# Substitutions in a nanobody directed against a DUF4440 protein

The target, a DUF4440 domain-containing protein from Pseudomonadota: MQVEPIREEILRLERERCRALVARDLQALAGLMDDRLVHVHATGKVDDKAQYLEMVAQHIDFLRVERADMNVRVHGDTAIASGHLEQAIVLRESGEKRLMKAYATQVWIRSEGAWRQCAFQATNT

The starting nanobody: QLQLVESGGGLVQAGGSMRLSCAASRNIDHYVMGWHRQAPGKQRELVAKIDFRGTYYADSVKGRFTISRDNTKNTVYLQMNSLKVEDTAVYYCAALFVYIPLEYWGQGTQVTVSS

Folding the sequences together gives this model.
Amino acid sequence: MQVEPIREEILRLERERCRALVARDLQALAGLMDDRLVHVHATGKVDDKAQYLEMVAQHIDFLRVERADMNVRVHGDTAIASGHLEQAIVLRESGEKRLMKAYATQVWIRSEGAWRQCAFQATNT
Amino acid sequence: QLQLVESGGGLVQAGGSMRLSCAASRNIDHYVMGWHRQAPGKQRELVAKIDFRGTYYADSVKGRFTISRDNTKNTVYLQMNSLKVEDTAVYYCAALFVYIPLEYWGQGTQVTVSS
Repeated sequence: MQVEPIREEILRLERERCRALVARDLQALAGLMDDRLVHVHATGKVDDKAQYLEMVAQHIDFLRVERADMNVRVHGDTAIASGHLEQAIVLRESGEKRLMKAYATQVWIRSEGAWRQCAFQATNT
Repeated sequence: QLQLVESGGGLVQAGGSMRLSCAASRNIDHYVMGWHRQAPGKQRELVAKIDFRGTYYADSVKGRFTISRDNTKNTVYLQMNSLKVEDTAVYYCAALFVYIPLEYWGQGTQVTVSS
């Protein structure tokens, strides 16, 4: 499997994940996620797929989600992507706005011809 | 925007009991709630916290203090039993949002334990 086309596909999928967050496109987000997703928030809270989608649906508005300096390493049907993450968010309960800057590592797996995210972890910088 | 107001502090004799309350200005369902204290000349320390997974207590208060929450009243409590002079401190209520690093603090309530 050629590494550069896979790297480009992972970067495309990550751009789609960022778009879907801002759009609150839960169907698109769900399609990008493996059913066994582990999402670790910068606070240390660990969500599964359903919990993460509920957060997007009910608790946080994403105004802007951006990535920079992405590194993608491919090993067979596994891709590890890391890079800077910046999110401008609004807490729906309070209307409070926050800018979150982090470094994030995420794992994508390919199954049945589709890449899906199975792990995500962010650390505030 | 989330405001936390502590109450229930005051003077108590060693061996006595006291209950602190922390009233939140709105829903606390998605916050880790906790109590911290700061004795004169010391750094603020975590005393107890409560989240969806359960409770945590500092070793110095385990077995003597109990944290609880009533989400219908947006209130957190710290029941303090078998109080010691070393428990003398300003006690602060804190709320940490579960999804992003956001924390709120109350103004504190003085607890003074006399021998």

The site combined a hydrophobic strand surface (target I60, I89, L91 and M100) with a more polar region around target H41, T43, K45 and helical H59. The nanobody covered both with CDR3, while CDR1 reached target H59, E93 and S94. Numbering runs sequentially along each chain, without an antibody scheme.

Nothing was measured; all structures and effects on binding were computed. Each mutant was built on and compared with the current lead, initially the starting nanobody.

## 1. I100R

The predicted effect of I100R on affinity was strongly detrimental. This CDR3 isoleucine had rested against target I89, L91, R98 and M100, and the mutant could not be placed reliably. A positive charge probably suited neither the hydrophobic surface nor the target's own arginine.

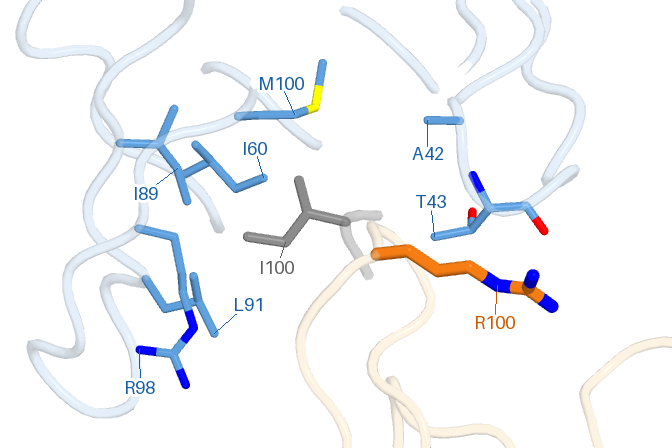
I100R overlaid on the lead's pose (old side chain gray, new orange), with target I89, L91, R98 and M100 in blue. The close-ups each come from a single predicted structure, whose polar contacts are dashed; the discussion ignores those that don't recur across predictions.

## 2. V98Y + Y99R

With V98Y + Y99R, modelled target engagement was greatly reduced. In CDR3, V98 had made a backbone hydrogen bond to target T43, and Y99 had lain against target H41, K45, M55 and H59. No dependable binding mode remained. Crowding or charge repulsion near target K45 was plausible, but neither substitution could be blamed individually.

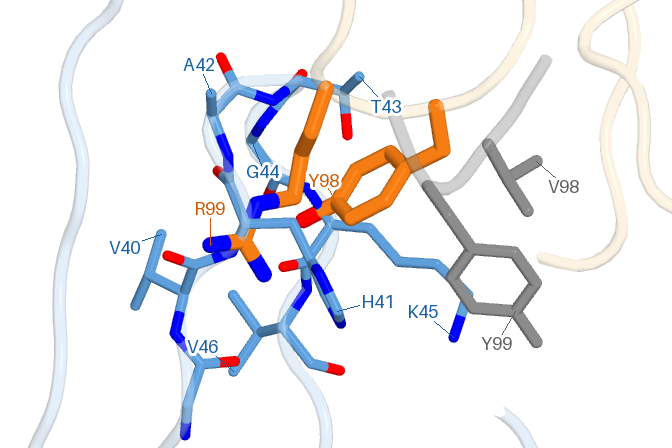
V98Y + Y99R overlaid on the lead's pose, beside target H41, T43 and K45.

## 3. L102Y + Y104H

Predicted binding stayed about level with L102Y + Y104H, and the lead was kept. The new CDR3 tyrosine preserved leucine's contacts with target L91 and R98 and added E96. Histidine lost the hydrogen bond that binder Y104 had made to target E96 and only grazed it. That bond was perhaps dispensable, or else compensated for.

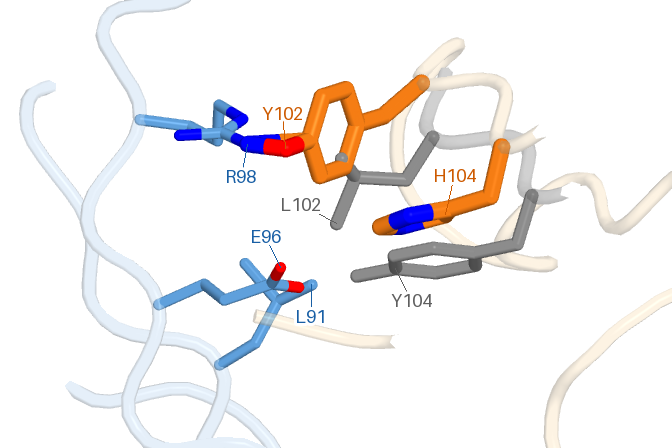
L102Y + Y104H with target L91, E96 and R98.

## 4. Y99Q

Y99Q was computed to be highly unfavorable for binding. Replacing this CDR3 tyrosine alone left the complex uncertain. Glutamine can form hydrogen bonds but lacks a broad ring, which suggested that aromatic packing against target H41, K45, M55 and H59 mattered.

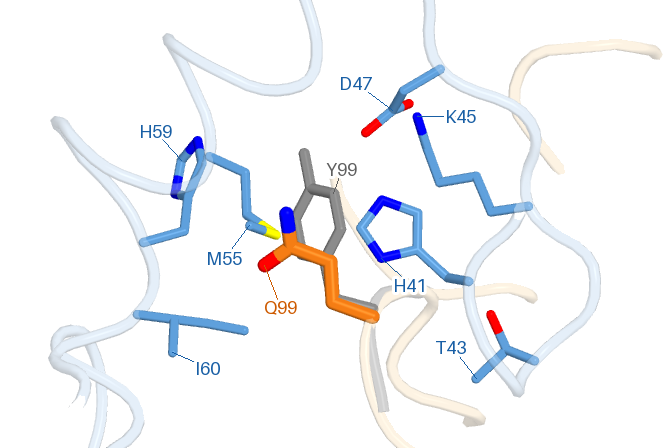
Y99Q overlaid on the lead's pose, among target H41, K45, M55 and H59.

## 5. F97L + I100T

The expected effect of F97L + I100T on affinity was severely detrimental. Binder F97 had covered target I60 and L91, next to the surface under binder I100, and the mutant had no reliable placement. Shrinking both side chains, and making one polar, probably left this hydrophobic patch poorly covered.

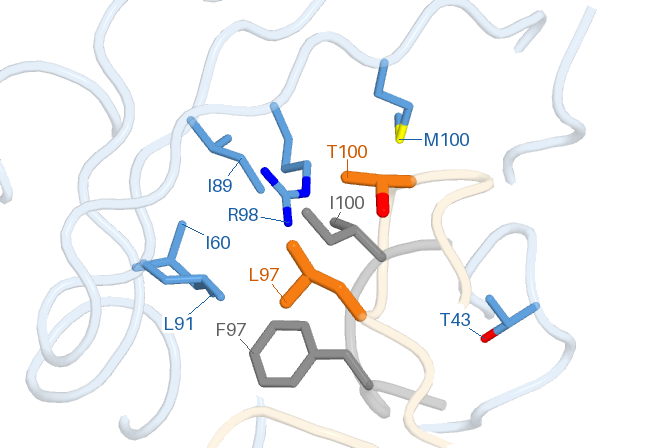
F97L + I100T with target I60, I89, L91 and M100.

## 6. Y99I + P101T

Y99I + P101T sharply reduced predicted engagement relative to the current lead. Binder P101 had sat against target T43 and N124, and the mutant's orientation was uncertain. Losing the tyrosine ring, proline's restraint on CDR3, or both could have been responsible.

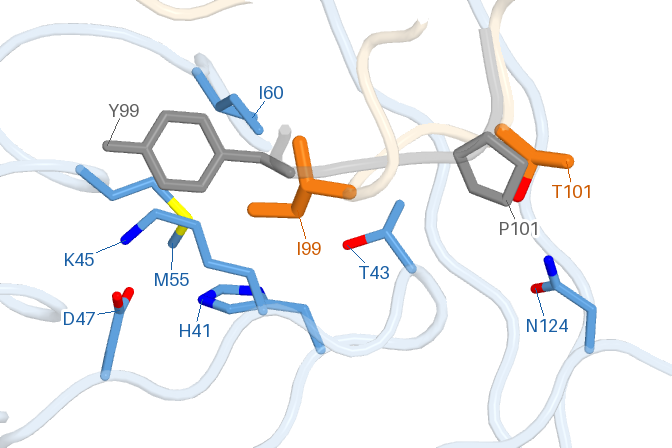
Y99I + P101T overlaid on the lead's pose, near target H41, T43, M55 and N124.

## 7. P101L + Y104F

Modelled binding went down with P101L + Y104F. Leucine replaced the compact proline beside target T43 and N124, while phenylalanine lacked the hydroxyl for hydrogen bonding to target E96. No trustworthy structure emerged, and the two effects could not be separated.

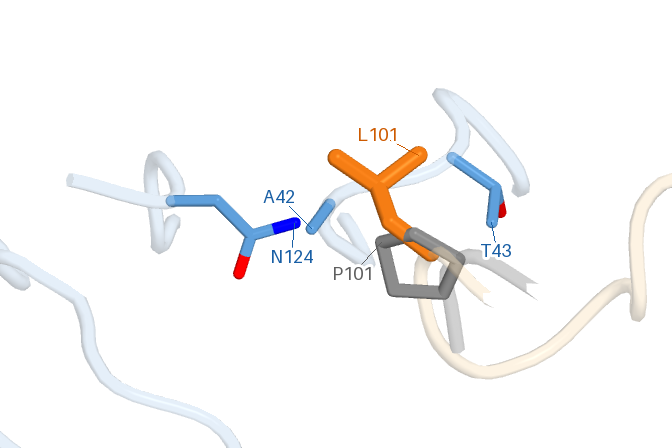
P101L with target A42, T43 and N124.

## 8. H30G

H30G was predicted to be unfavorable for binding. This CDR1 histidine had leaned on target H59, and without it the nanobody's position was uncertain. Glycine removed the contacting side chain and may also have loosened the loop.

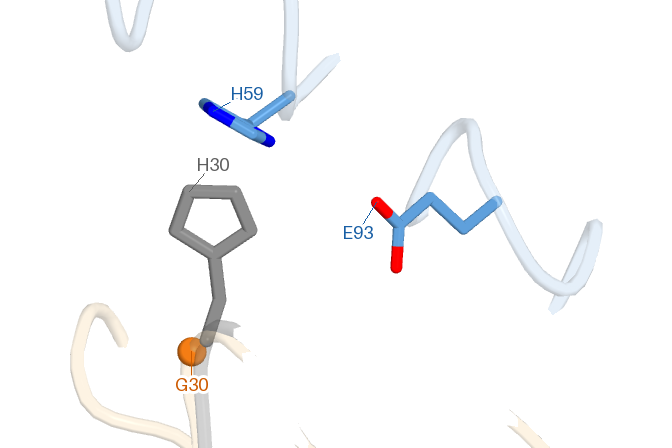
H30G with target H59 and E93.

## 9. Y99S + P101L

The computed effect of Y99S + P101L on affinity was strongly detrimental, and no convincing complex formed. Serine was presumably too small to replace tyrosine between target H41, K45, M55 and H59, although losing the proline could have contributed.

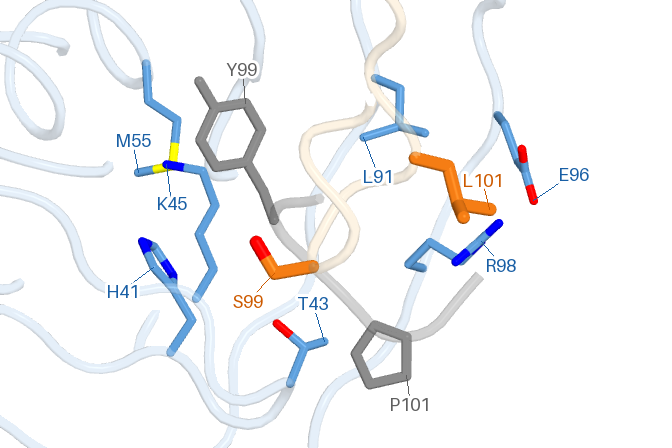
Y99S + P101L with target H41, T43, K45 and M55.

## 10. R26N + F52W

R26N + F52W improved predicted engagement, and this mutant became the current lead. In CDR2, F52 had made no steady target contact, whereas the larger tryptophan reached target K45. In CDR1, N26 gave up arginine's salt bridge to target E93 and only brushed S94.

Elsewhere, binder N27 met target E93, binder H30 gained a hydrogen bond to target H59, and binder I100 lost contact with target R98. The added ring surface was a plausible source of the gain, but this pair alone could not establish that.

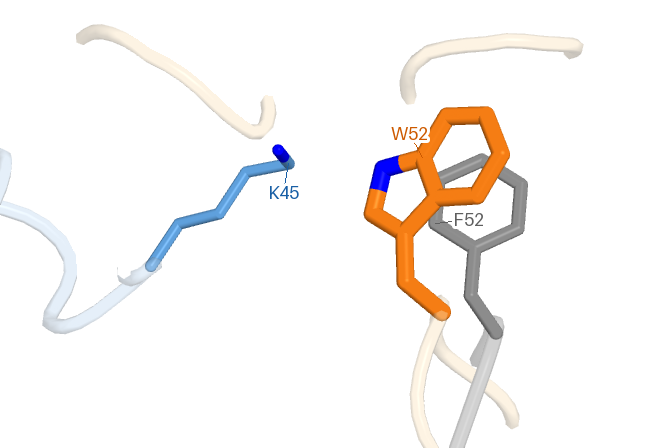
F52W with target K45.

## 11. N27K + Y99I

Predicted binding fell steeply with N27K + Y99I. In the lead, binder N27 touched target E93, and binder Y99 contacted target I60 as well as its earlier partners. The mutant could not be positioned with confidence. Lysine might have complemented the glutamate, so loss of the tyrosine was the likelier cause, consistent with Y99Q.

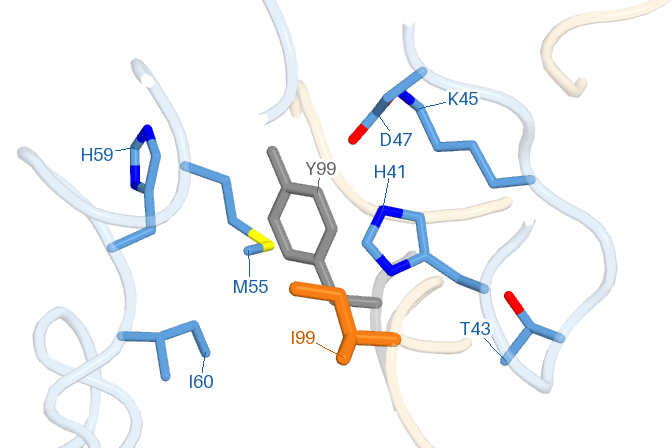
Y99I with target H41, K45, M55, H59 and I60.

## 12. L102I

L102I was computed to be favorable for binding and was carried forward into the lead. Both isomers contacted target L91 and R98 from CDR3, while binder N27 lost its contact with target E93. Isoleucine's branching may have suited the loop, but the contacts did not explain the gain.

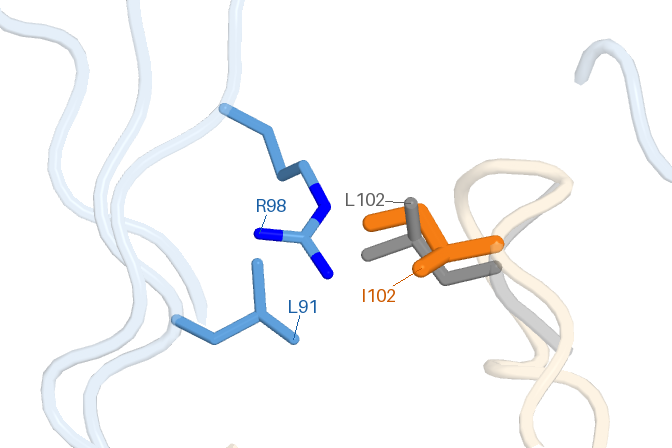
L102I with target L91 and R98.

## 13. F97S

The predicted effect of F97S on affinity was severely detrimental. Phenylalanine had covered target I60 and L91, whereas serine only skimmed T43 and L91. Binder W52 also lost target T43, and binder Y99 lost target H41. New contacts, including hydrogen bonds from binder Q1 and N26 to the backbone of target S94 and E93, apparently could not replace the hydrophobic packing.

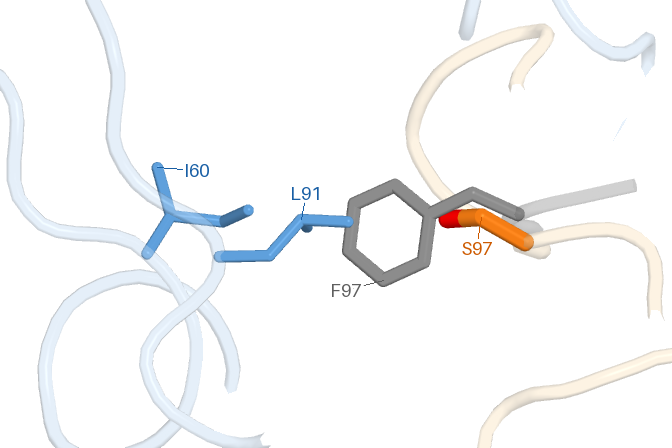
F97S with target I60 and L91.

## 14. Y99N + Y104N

With Y99N + Y104N, modelled engagement was far below that of the current lead, and no reliable arrangement was found. Short amides replaced both the ring beside target H41, K45 and M55 and the ring hydrogen-bonded to target E96. Judging from Y99Q, the first loss might have sufficed.

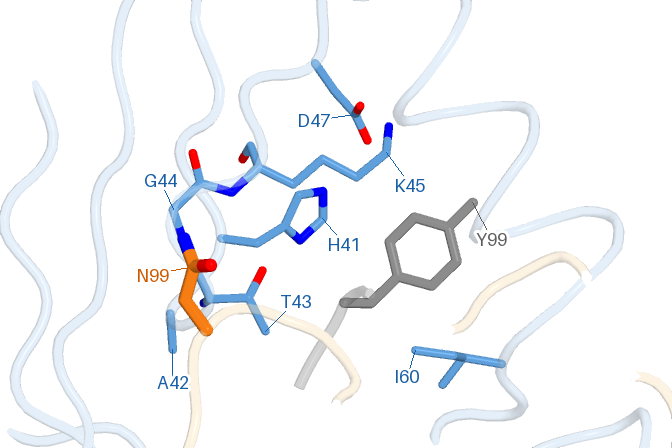
Y99N overlaid on the lead's pose, near target H41, K45 and I60.

## 15. W52F

Expected binding went down with W52F. Tryptophan had spanned target T43, G44 and K45, but phenylalanine reached only G44 and K45. This reversion isolated binder position 52 and supported a contribution from the larger ring, which stayed in the lead.

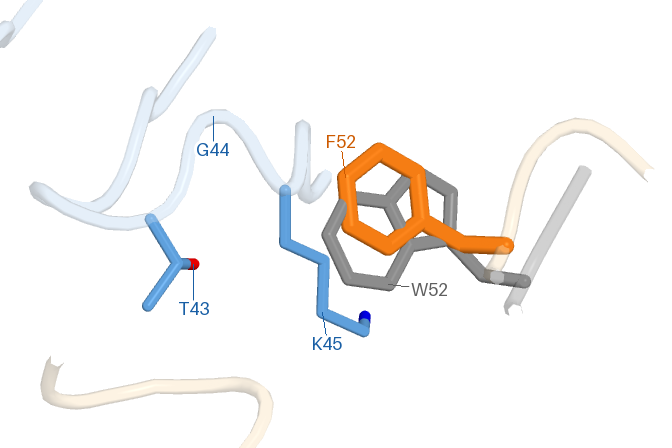
W52F with target T43, G44 and K45.

## 16. V98S

V98S was predicted to be roughly neutral for binding and was not adopted. Serine kept the backbone hydrogen bond to target T43 and the contact with K45, and binder N27 regained target E93. This CDR3 position seemed to depend more on its backbone than on a hydrophobic side chain.

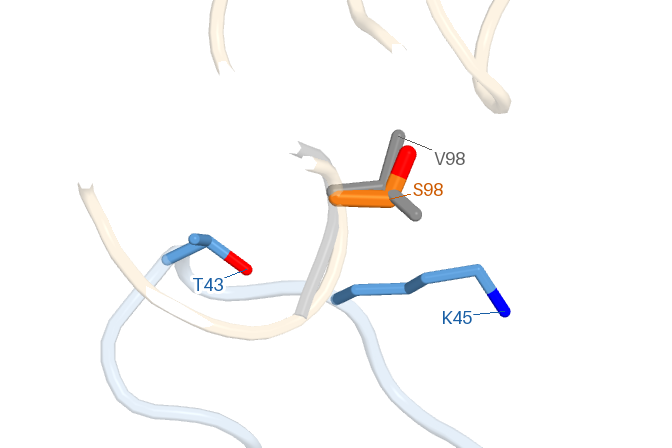
V98S with target T43 and K45.

## 17. V32A

The computed effect of V32A on affinity was beneficial, and the mutant became the current lead. Neither valine nor alanine at this CDR1 position touched the target consistently, so contacts offered no explanation. The smaller side chain may have let nearby loops settle differently.

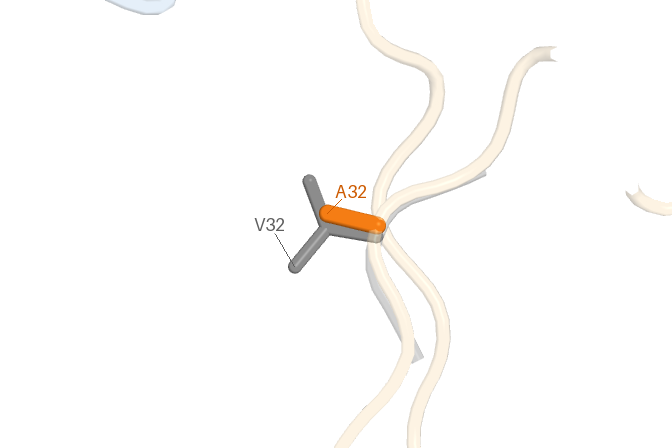
V32A, with no target residue close enough to draw.

## The resulting design

The best design carried R26N + V32A + F52W + L102I and was predicted to bind far better than the start, with a confidently modelled interface.

Its sequence: QLQLVESGGGLVQAGGSMRLSCAASNNIDHYAMGWHRQAPGKQRELVAKIDWRGTYYADSVKGRFTISRDNTKNTVYLQMNSLKVEDTAVYYCAALFVYIPIEYWGQGTQVTVSS

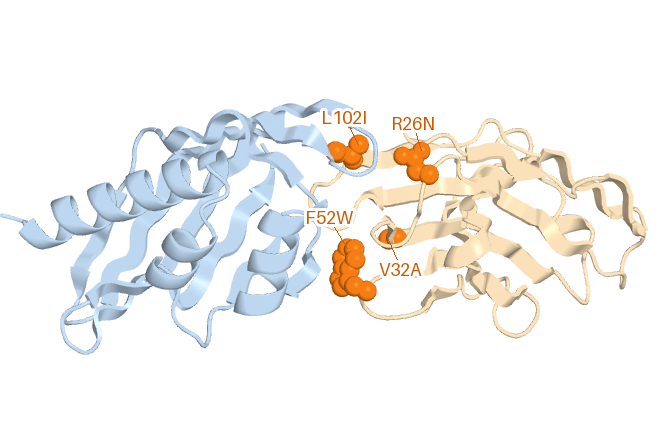
The final complex, with the target pale blue, the nanobody pale orange and the substituted side chains as orange spheres.

## What this target wants from a binder

The predictions favored a largely hydrophobic CDR3. Binder F97 supplied an aromatic ring over target I60 and L91, and binder Y99 another among target H41, K45, M55, H59 and I60. Branched aliphatic side chains suited binder position 100, against target I89 and M100, and position 102, against target L91 and R98. Binder P101 fitted beside target A42, T43 and N124, although it was never changed alone.

Around this core, the predictions favored tryptophan at binder position 52 along target T43 to K45, histidine at 30 facing target H59, and alanine at the noncontacting position 32. Binder Q1, L2 and Y104 engaged target E96. Binder position 98 tolerated serine, and the separate value of R26N remained unknown.

The clearest changes to avoid were polar replacements for the rings at binder positions 97 and 99, and a positive charge at position 100. Every mutant lacking Y99 was predicted to bind far worse than its lead.